# Nanobody replacements at the interface with a Litoreibacter lipocalin

The target is an apolipoprotein D and lipocalin family protein from Litoreibacter.

Target sequence: MKHWVAAIGFLALAACAPKPAFVPDGFRDTNIPITSSTRFDPKRFAGDWRVIESFERTPREVAISRVSFRPEAGGYRYIPQAAISPLAADAEGAAWPLYSIGQFGRLLPEEGDPIWVIWVDEDHRTAVLGTPSGRFGMIINRTSKLRADRLAAAREILAFNGYDLAQLRKVSP

Starting nanobody (VHH), numbered sequentially along the chain: QLQLVESGGGLVQAGGSMRLSCAASRNIATDPVGWHRQAPGKQRELVAKIDGPTIYIADSVKGRFTISRDNTKNTVYLQMNSLKVEDTAVYYCAALDQSLSILYWGQGTQVTVSS

The predicted pose of the binder on its target:
Amino acid sequence: MKHWVAAIGFLALAACAPKPAFVPDGFRDTNIPITSSTRFDPKRFAGDWRVIESFERTPREVAISRVSFRPEAGGYRYIPQAAISPLAADAEGAAWPLYSIGQFGRLLPEEGDPIWVIWVDEDHRTAVLGTPSGRFGMIINRTSKLRADRLAAAREILAFNGYDLAQLRKVSP
Amino acid sequence: QLQLVESGGGLVQAGGSMRLSCAASRNIATDPVGWHRQAPGKQRELVAKIDGPTIYIADSVKGRFTISRDNTKNTVYLQMNSLKVEDTAVYYCAALDQSLSILYWGQGTQVTVSS
Repeated sequence: MKHWVAAIGFLALAACAPKPAFVPDGFRDTNIPITSSTRFDPKRFAGDWRVIESFERTPREVAISRVSFRPEAGGYRYIPQAAISPLAADAEGAAWPLYSIGQFGRLLPEEGDPIWVIWVDEDHRTAVLGTPSGRFGMIINRTSKLRADRLAAAREILAFNGYDLAQLRKVSP
Repeated sequence: QLQLVESGGGLVQAGGSMRLSCAASRNIATDPVGWHRQAPGKQRELVAKIDGPTIYIADSVKGRFTISRDNTKNTVYLQMNSLKVEDTAVYYCAALDQSLSILYWGQGTQVTVSS
């Protein structure tokens, strides 16, 4: 009896036979390597951003539509905001998380998933954010409008880093 | 600027082998490089990626395709064995210039697998 269970497990356990490996609530295949931007400049990245598209399972009306990286204590206070209600972005009355700034745009929290700046343009007007687990990912821009060619380039960056673009959703204006 | 040129495509019978080359205009040893394919009427899909010591091969080609690089020639290879008709596609090389944060694409090379 135990040998039959092991045979089934062998097909599932073959690391050398990779199938897509999504963690719970994740949007990327974690077998695909992920990277972050060496162009990241903490001073230029700071401030307010509009979410153009994101990986979300929540209803559109409560999806995060704005994020702010407010300089604080040598890192950023991360302040997300929903389109309709800021309470949907409230972490249950707790202070918004503080991220320390690691190498290459890797923003490190005390606990939970980091925020990686996977890509950012030279002027820090458009960026792609993600995390190794794939539980988080978004395309952000300084304004709510992003040219179609730049949006297509940002989507290609997500796909190159293993995100499943079929799950990418427009954030309502 | 980074230029990528794919070569090695062509017509091959099912069960055959083919090696694709992605030649870069500069050293790409530290840049992630992916091989992608696009069959007619389908979306482009990643089939293999090399990023430093880490190698990814898609399930659809696992055991048949391998990816490698030769840094002395600034070239990344896709070795394709046991080819199937469903492997017929235009194959594209992509490299992420990490210093500029720009994803560069080659023009593609056609692979046609006949039964």

All structures and binding outcomes are computed predictions, not measurements.

## CDR3 near target Thr35 and Phe160

The sequence containing the binder replacement Gln98 to Lys is predicted to bind more loosely than the starting design. Gln98, in CDR3, hydrogen bonds to target Thr35 and rests against Thr38, which its backbone also bonds. The mutant cannot be placed on the target with confidence, so the loss of these contacts is only a possible cause. The starting design remains the incumbent, the best design so far.

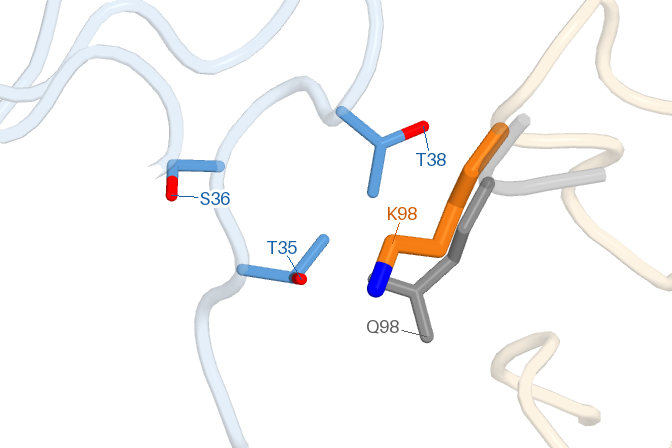
Gln98 to Lys near target Thr35, Ser36 and Thr38, with the old side chain gray, the new one orange and target residues blue. These views use one predicted model apiece and draw its polar contacts as dashes; the discussion ignores those that don't recur across predictions.

In the mutant with Leu96 to Tyr, also in CDR3, predicted binding is enhanced. Leucine touches only target Phe160, whereas tyrosine also reaches Thr35, Trp119 and Ile157 and hydrogen bonds to the backbone of Ile118. Binder Gln98 gains a bond between its main chain and that of target Thr38. The aromatic ring probably fills a largely hydrophobic pocket that leucine cannot span. This mutant becomes the incumbent.

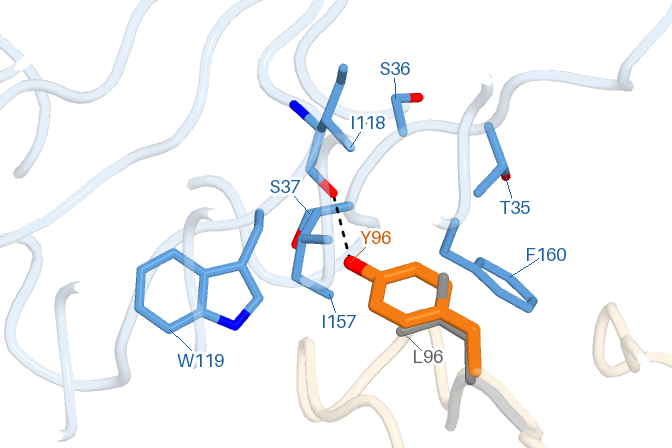
Leu96 to Tyr among target Thr35, Ile118, Trp119, Ile157 and Phe160.

The mutant combining Ile57 to Leu with Tyr96 to Phe looks like an improvement in the predictions. Position 57, in CDR2, makes no lasting target contact with either side chain. Phe96 gives up the hydrogen bond to target Ile118 but keeps the ring's packing, and binder Ser101 now lies against target Arg39. The hydroxyl thus appears dispensable here, although this comparison does not separate the two replacements. Both are carried forward.

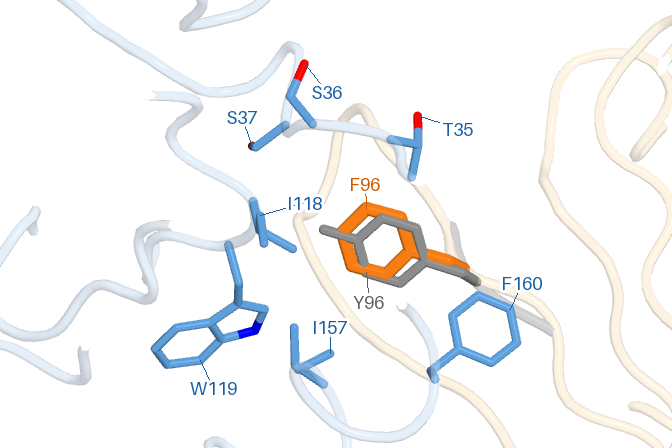
Tyr96 to Phe among target Thr35, Ile118, Trp119, Ile157 and Phe160.

Swapping in Asp51 to Tyr and Phe96 to Leu is expected to leave the nanobody a far weaker binder. In the incumbent, Asp51 of CDR2 sits against target Pro33, while Phe96 contacts Thr35, Trp119, Ile157 and Phe160. No reliable binding geometry emerges for the mutant. Crowding at 51 and an underfilled pocket at 96 are both plausible causes, and neither replacement is kept.

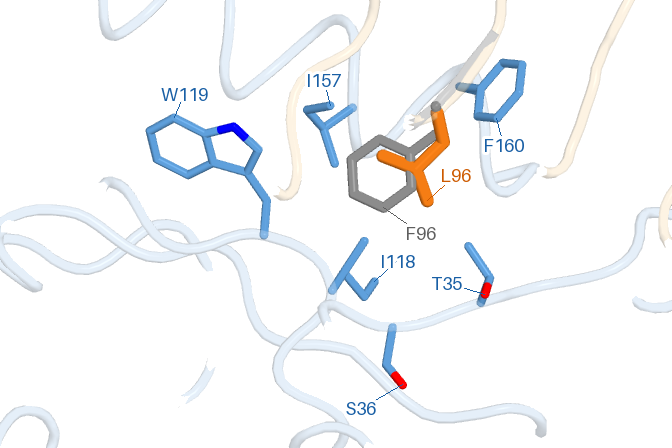
Phe96 to Leu near target Thr35, Trp119, Ile157 and Phe160, with the mutant laid onto the incumbent's pose.

Predicted binding strength for the Phe96 to Tyr mutant is lower than for the incumbent. The hydrogen bond to the target Ile118 backbone returns and the ring keeps its neighbours, but binder Ser101 loses contact with target Arg39. Because Leu57 is retained, this comparison isolates the hydroxyl and favors phenylalanine in this sequence. The added bond may not repay a small adjustment of the loop. Phe96 stays.

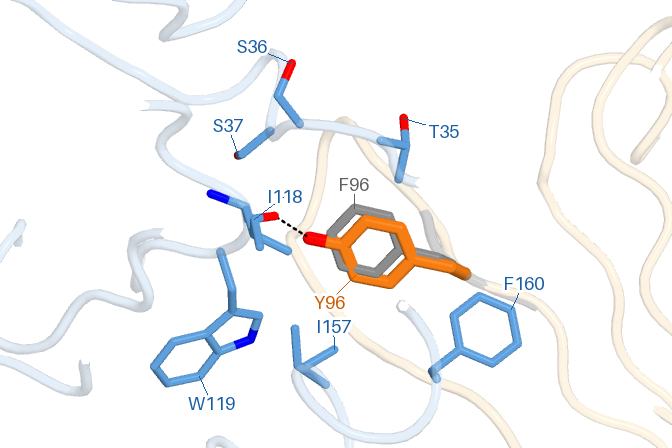
Phe96 to Tyr with target Thr35, Ile118, Trp119, Ile157 and Phe160.

## CDR2 and the target loop around Pro33

With Asp51 to His in place, the nanobody is modelled to bind more loosely. Aspartate contacts target Pro33, whereas histidine leans on Thr35. At the same time, binder Phe96 loses its packing against Thr35 and binder Gln98 loses its hydrogen bond to it. The larger side chain seems to compete with CDR3 for the same target residue, and the incumbent keeps Asp51.

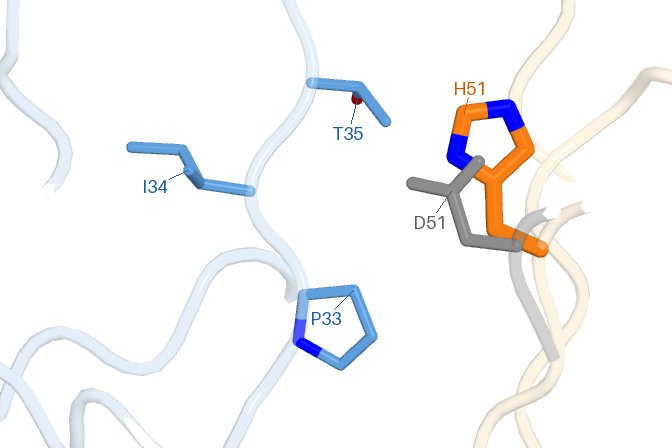
Asp51 to His beside target Pro33, Ile34 and Thr35.

The sequence containing Tyr56 to Asn and Leu100 to Met is predicted to bind far more loosely. Tyr56, in CDR2, lies against target Asn31 and Ile32, and Leu100, in CDR3, hydrogen bonds through its backbone to target Arg39. The mutant's position on the target is uncertain. Methionine could in principle keep a backbone bond, which makes the lost ring the likelier cause, but neither replacement is tested alone. Both are dropped.

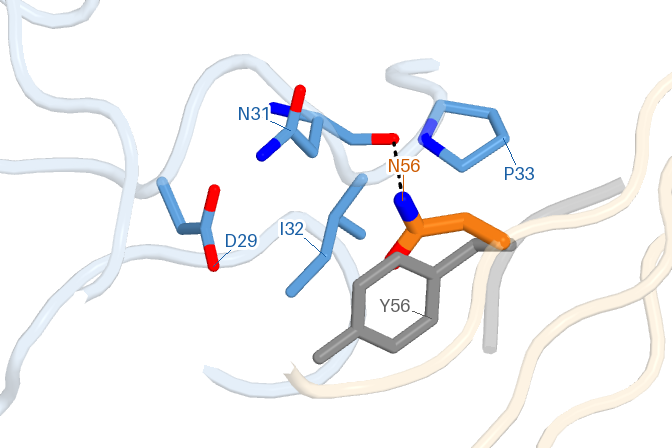
Tyr56 to Asn beside target Asp29, Asn31, Ile32 and Pro33.

In the mutant with Asp51 to Arg and Phe96 to Met, computed binding is greatly diminished. A long, positive side chain replaces the short acid next to target Pro33, and a flexible chain replaces the ring that meets Trp119, Ile157 and Phe160. Either could disturb the fit, and there is no dependable model of the complex to help distinguish them. The incumbent is unchanged.

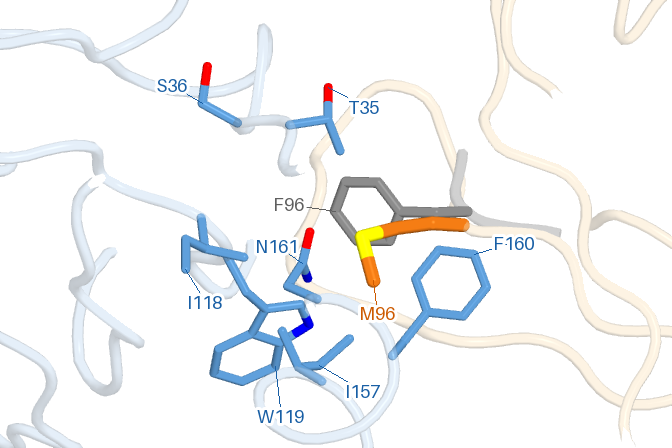
Phe96 to Met near target Trp119, Ile157, Phe160 and Asn161, with the mutant superposed on the incumbent's pose.

The mutant pairing Gly34 to Gln with Tyr56 to Ser looks like a large step backward in the predictions. Binder Gly34, in CDR1, only grazes target Phe160, and there may be little room there for a glutamine side chain. Serine at 56 is probably too short to cover target Asn31 and Ile32 as tyrosine does. The mutant has no well-defined placement, so both explanations remain inferences, and it is set aside.

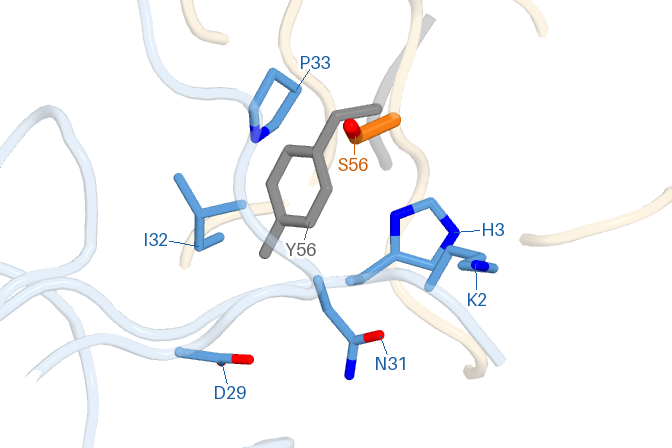
Tyr56 to Ser with target residues including Asp29, Asn31, Ile32 and Pro33.

## CDR3 along target Thr35 to Arg39 and Trp119

Changing Ser101 to Met is expected to make the nanobody a much weaker binder. This CDR3 serine hydrogen bonds to target Ser37 and the backbone of Val120, touches Arg39 and Trp119, and bonds to Trp119 through its own backbone. Methionine is longer and has no hydroxyl, so it probably cannot join this close polar network. No convincing complex is obtained, and Ser101 is retained.

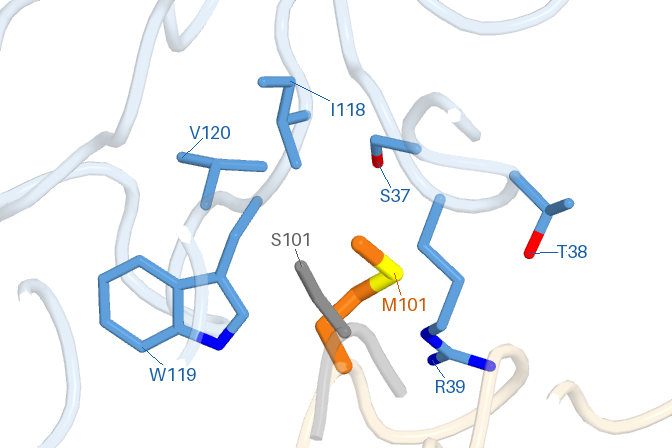
Ser101 to Met among target Ser37, Arg39, Trp119 and Val120.

Computed binding strength for the mutant with Asp51 to Tyr and Gln98 to Gly is far lower than for the incumbent. Gln98 hydrogen bonds to target Thr35 and the Ser36 backbone, and its main chain pairs with Thr38. Glycine removes the side chain and may loosen the loop, while tyrosine adds bulk beside target Pro33. The binding geometry is unresolved and the two effects cannot be separated. Neither replacement is carried forward.

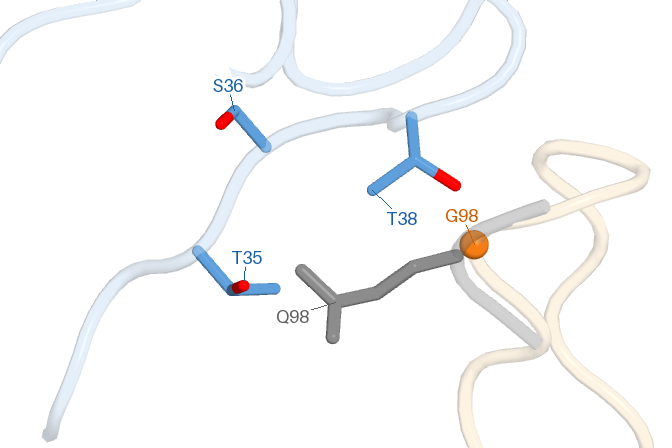
Gln98 to Gly near target Thr35, Ser36 and Thr38, with the mutant laid onto the incumbent's pose.

Once Ser101 to Leu is introduced, the nanobody is predicted to bind far more loosely. Leucine cannot supply the serine's side-chain hydrogen bonds to target Ser37 and Val120, and the mutant is not reliably positioned. A branched hydrophobic residue fares as poorly as methionine, which suggests that this site needs a small, polar side chain. The incumbent stands.

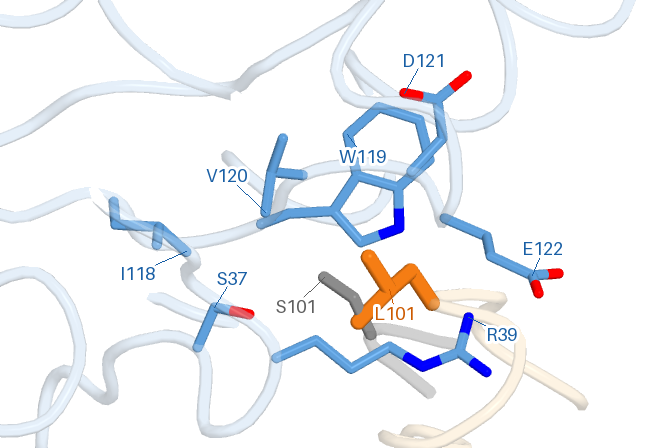
Ser101 to Leu among target Ser37, Arg39, Trp119, Val120 and Asp121.

The sequence containing Gln98 to Glu is modelled to bind much more loosely. Glutamate keeps the hydrogen bond to target Thr35 and a backbone bond to Thr38, but loses the bond to Ser36 and the pairing of its main chain with that of Thr38. The two side chains are nearly the same shape, so the likely problem is a negative charge that is costly to desolvate beside this loop. The replacement is rejected.

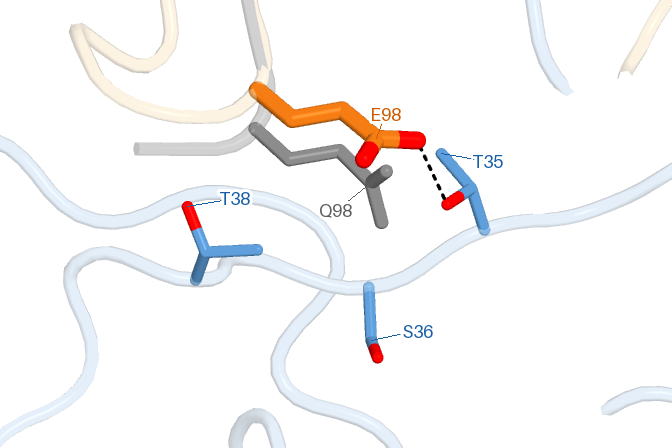
Gln98 to Glu beside target Thr35, Ser36 and Thr38.

In the mutant with Phe96 to Leu alone, predicted binding is sharply diminished. The ring that contacts target Thr35, Trp119, Ile157 and Phe160 is removed, and no trustworthy arrangement is found for the complex. Leucine reaches only Phe160 in the starting design, which supports the view that it underfills the pocket. This replacement could by itself account for the earlier loss when it is paired with Asp51 to Tyr. Phe96 stays.

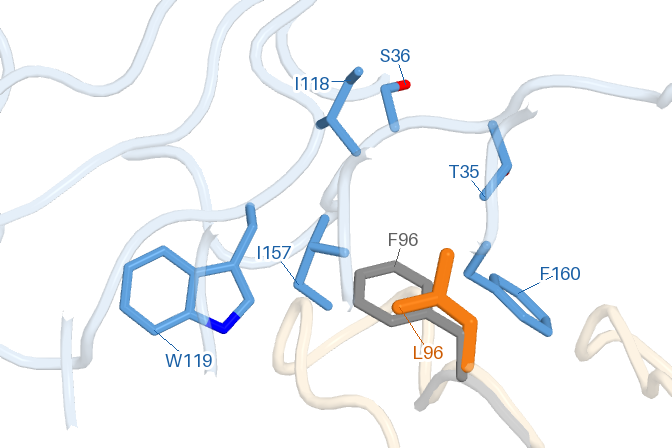
Phe96 to Leu near target Thr35, Trp119, Ile157 and Phe160, with the mutant superposed on the incumbent's pose.

The mutant combining Phe96 to Tyr with Gln98 to Lys looks like an improvement in predicted binding. Tyr96 keeps the ring contacts and bonds to the target Ile118 backbone. Lys98 trades the hydrogen bonds to target Thr35 and Ser36 for packing against Thr35, while its backbone holds Thr38 and gains a bond to Ser37. Binder Ser101 no longer touches target Arg39.

Each replacement is unfavorable in its earlier test, Phe96 to Tyr alongside Gln98 and Gln98 to Lys in the starting design. Their joint gain suggests that the two positions are coupled, perhaps through their shared neighbour, target Thr35. This mutant becomes the incumbent.

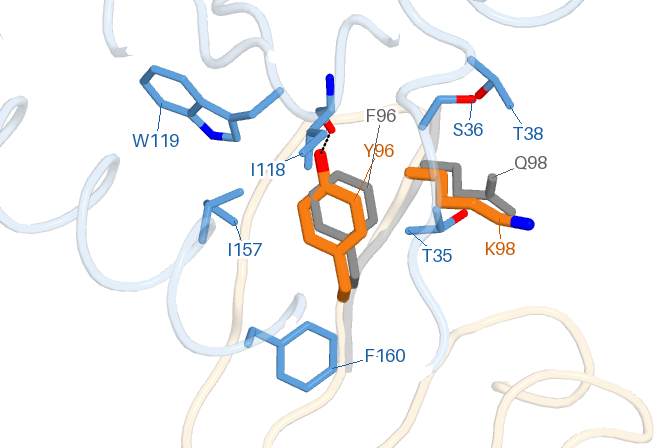
Phe96 to Tyr and Gln98 to Lys with target Thr35, Thr38, Ile118, Trp119, Ile157 and Phe160.

## Contacts at target Pro33 and Arg39

Swapping in Thr54 to Ala is expected to leave the nanobody about as good a binder as before. Both residues at this CDR2 position touch target Pro33, so the threonine hydroxyl appears to add little. With no clear gain, the incumbent keeps Thr54.

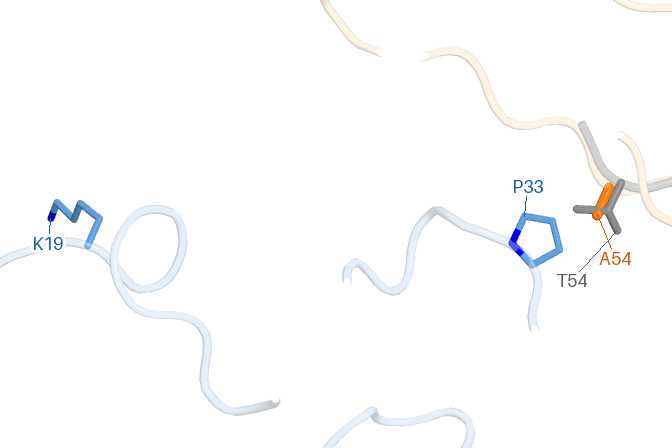
Thr54 to Ala near target Lys19 and Pro33.

Predicted binding strength for the mutant with Lys98 to Gln and Leu100 to Glu is far lower than for the incumbent. Gln98 recovers its hydrogen bonds to target Thr35 and Ser36 but lacks the backbone bond to Ser37. Glu100 keeps the backbone bond to target Arg39 and adds a salt bridge with it, and binder Arg44 forms another with target Glu156. These contacts do not explain so large a loss. Glutamine is already known to be less favored than lysine alongside Tyr96, and desolvating Glu100 may add a cost, though that is not tested separately. Neither replacement is kept.

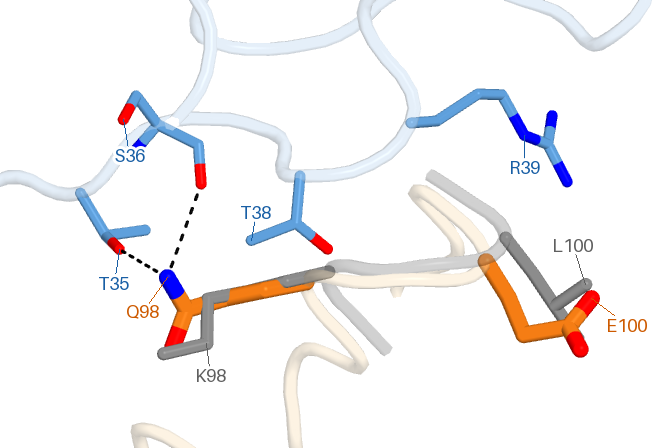
Lys98 to Gln and Leu100 to Glu beside target Thr35, Ser36, Thr38 and Arg39.

## The interface as a whole

The best design overall carries Ile57 to Leu, Leu96 to Tyr and Gln98 to Lys. It is predicted to bind far better than the starting design, and its interface is modelled with moderate confidence.

Final sequence: QLQLVESGGGLVQAGGSMRLSCAASRNIATDPVGWHRQAPGKQRELVAKIDGPTIYLADSVKGRFTISRDNTKNTVYLQMNSLKVEDTAVYYCAAYDKSLSILYWGQGTQVTVSS

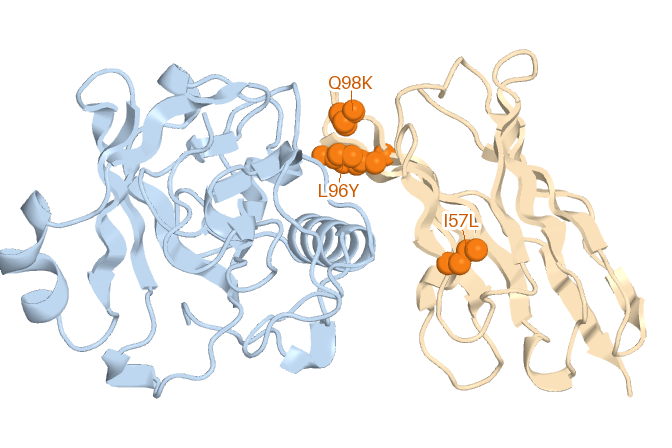
The final complex, with the target pale blue, the binder pale orange and the side chains that differ from the start as orange spheres.

The predictions favor an aromatic ring at binder position 96, set against target Thr35, Trp119, Ile157 and Phe160. It is best chosen together with position 98: phenylalanine is preferred alongside Gln98, but Tyr96 with Lys98 is the best pair tested. The binder backbone from 98 to 100 hydrogen bonds along target Ser37 to Arg39, and a small, polar serine at 101 links target Ser37, Trp119 and Val120. Binder Pro32, His36, Lys49 and Leu103 also surround target Phe160, and Trp105 bonds to Glu156, but these positions are not varied.

In CDR2, the predictions favor the short Asp51 beside target Pro33 and probably the Tyr56 ring over Asn31 and Ile32, although Tyr56 is changed only in double mutants. Position 54 tolerates alanine, and Leu57 has no demonstrated role of its own. The predictions disfavor leucine at 96, glutamate at 98, larger hydrophobic residues at 101 and bulkier residues at 51, and they give no reason to accept a replacement merely because it adds a hydrogen bond or salt bridge.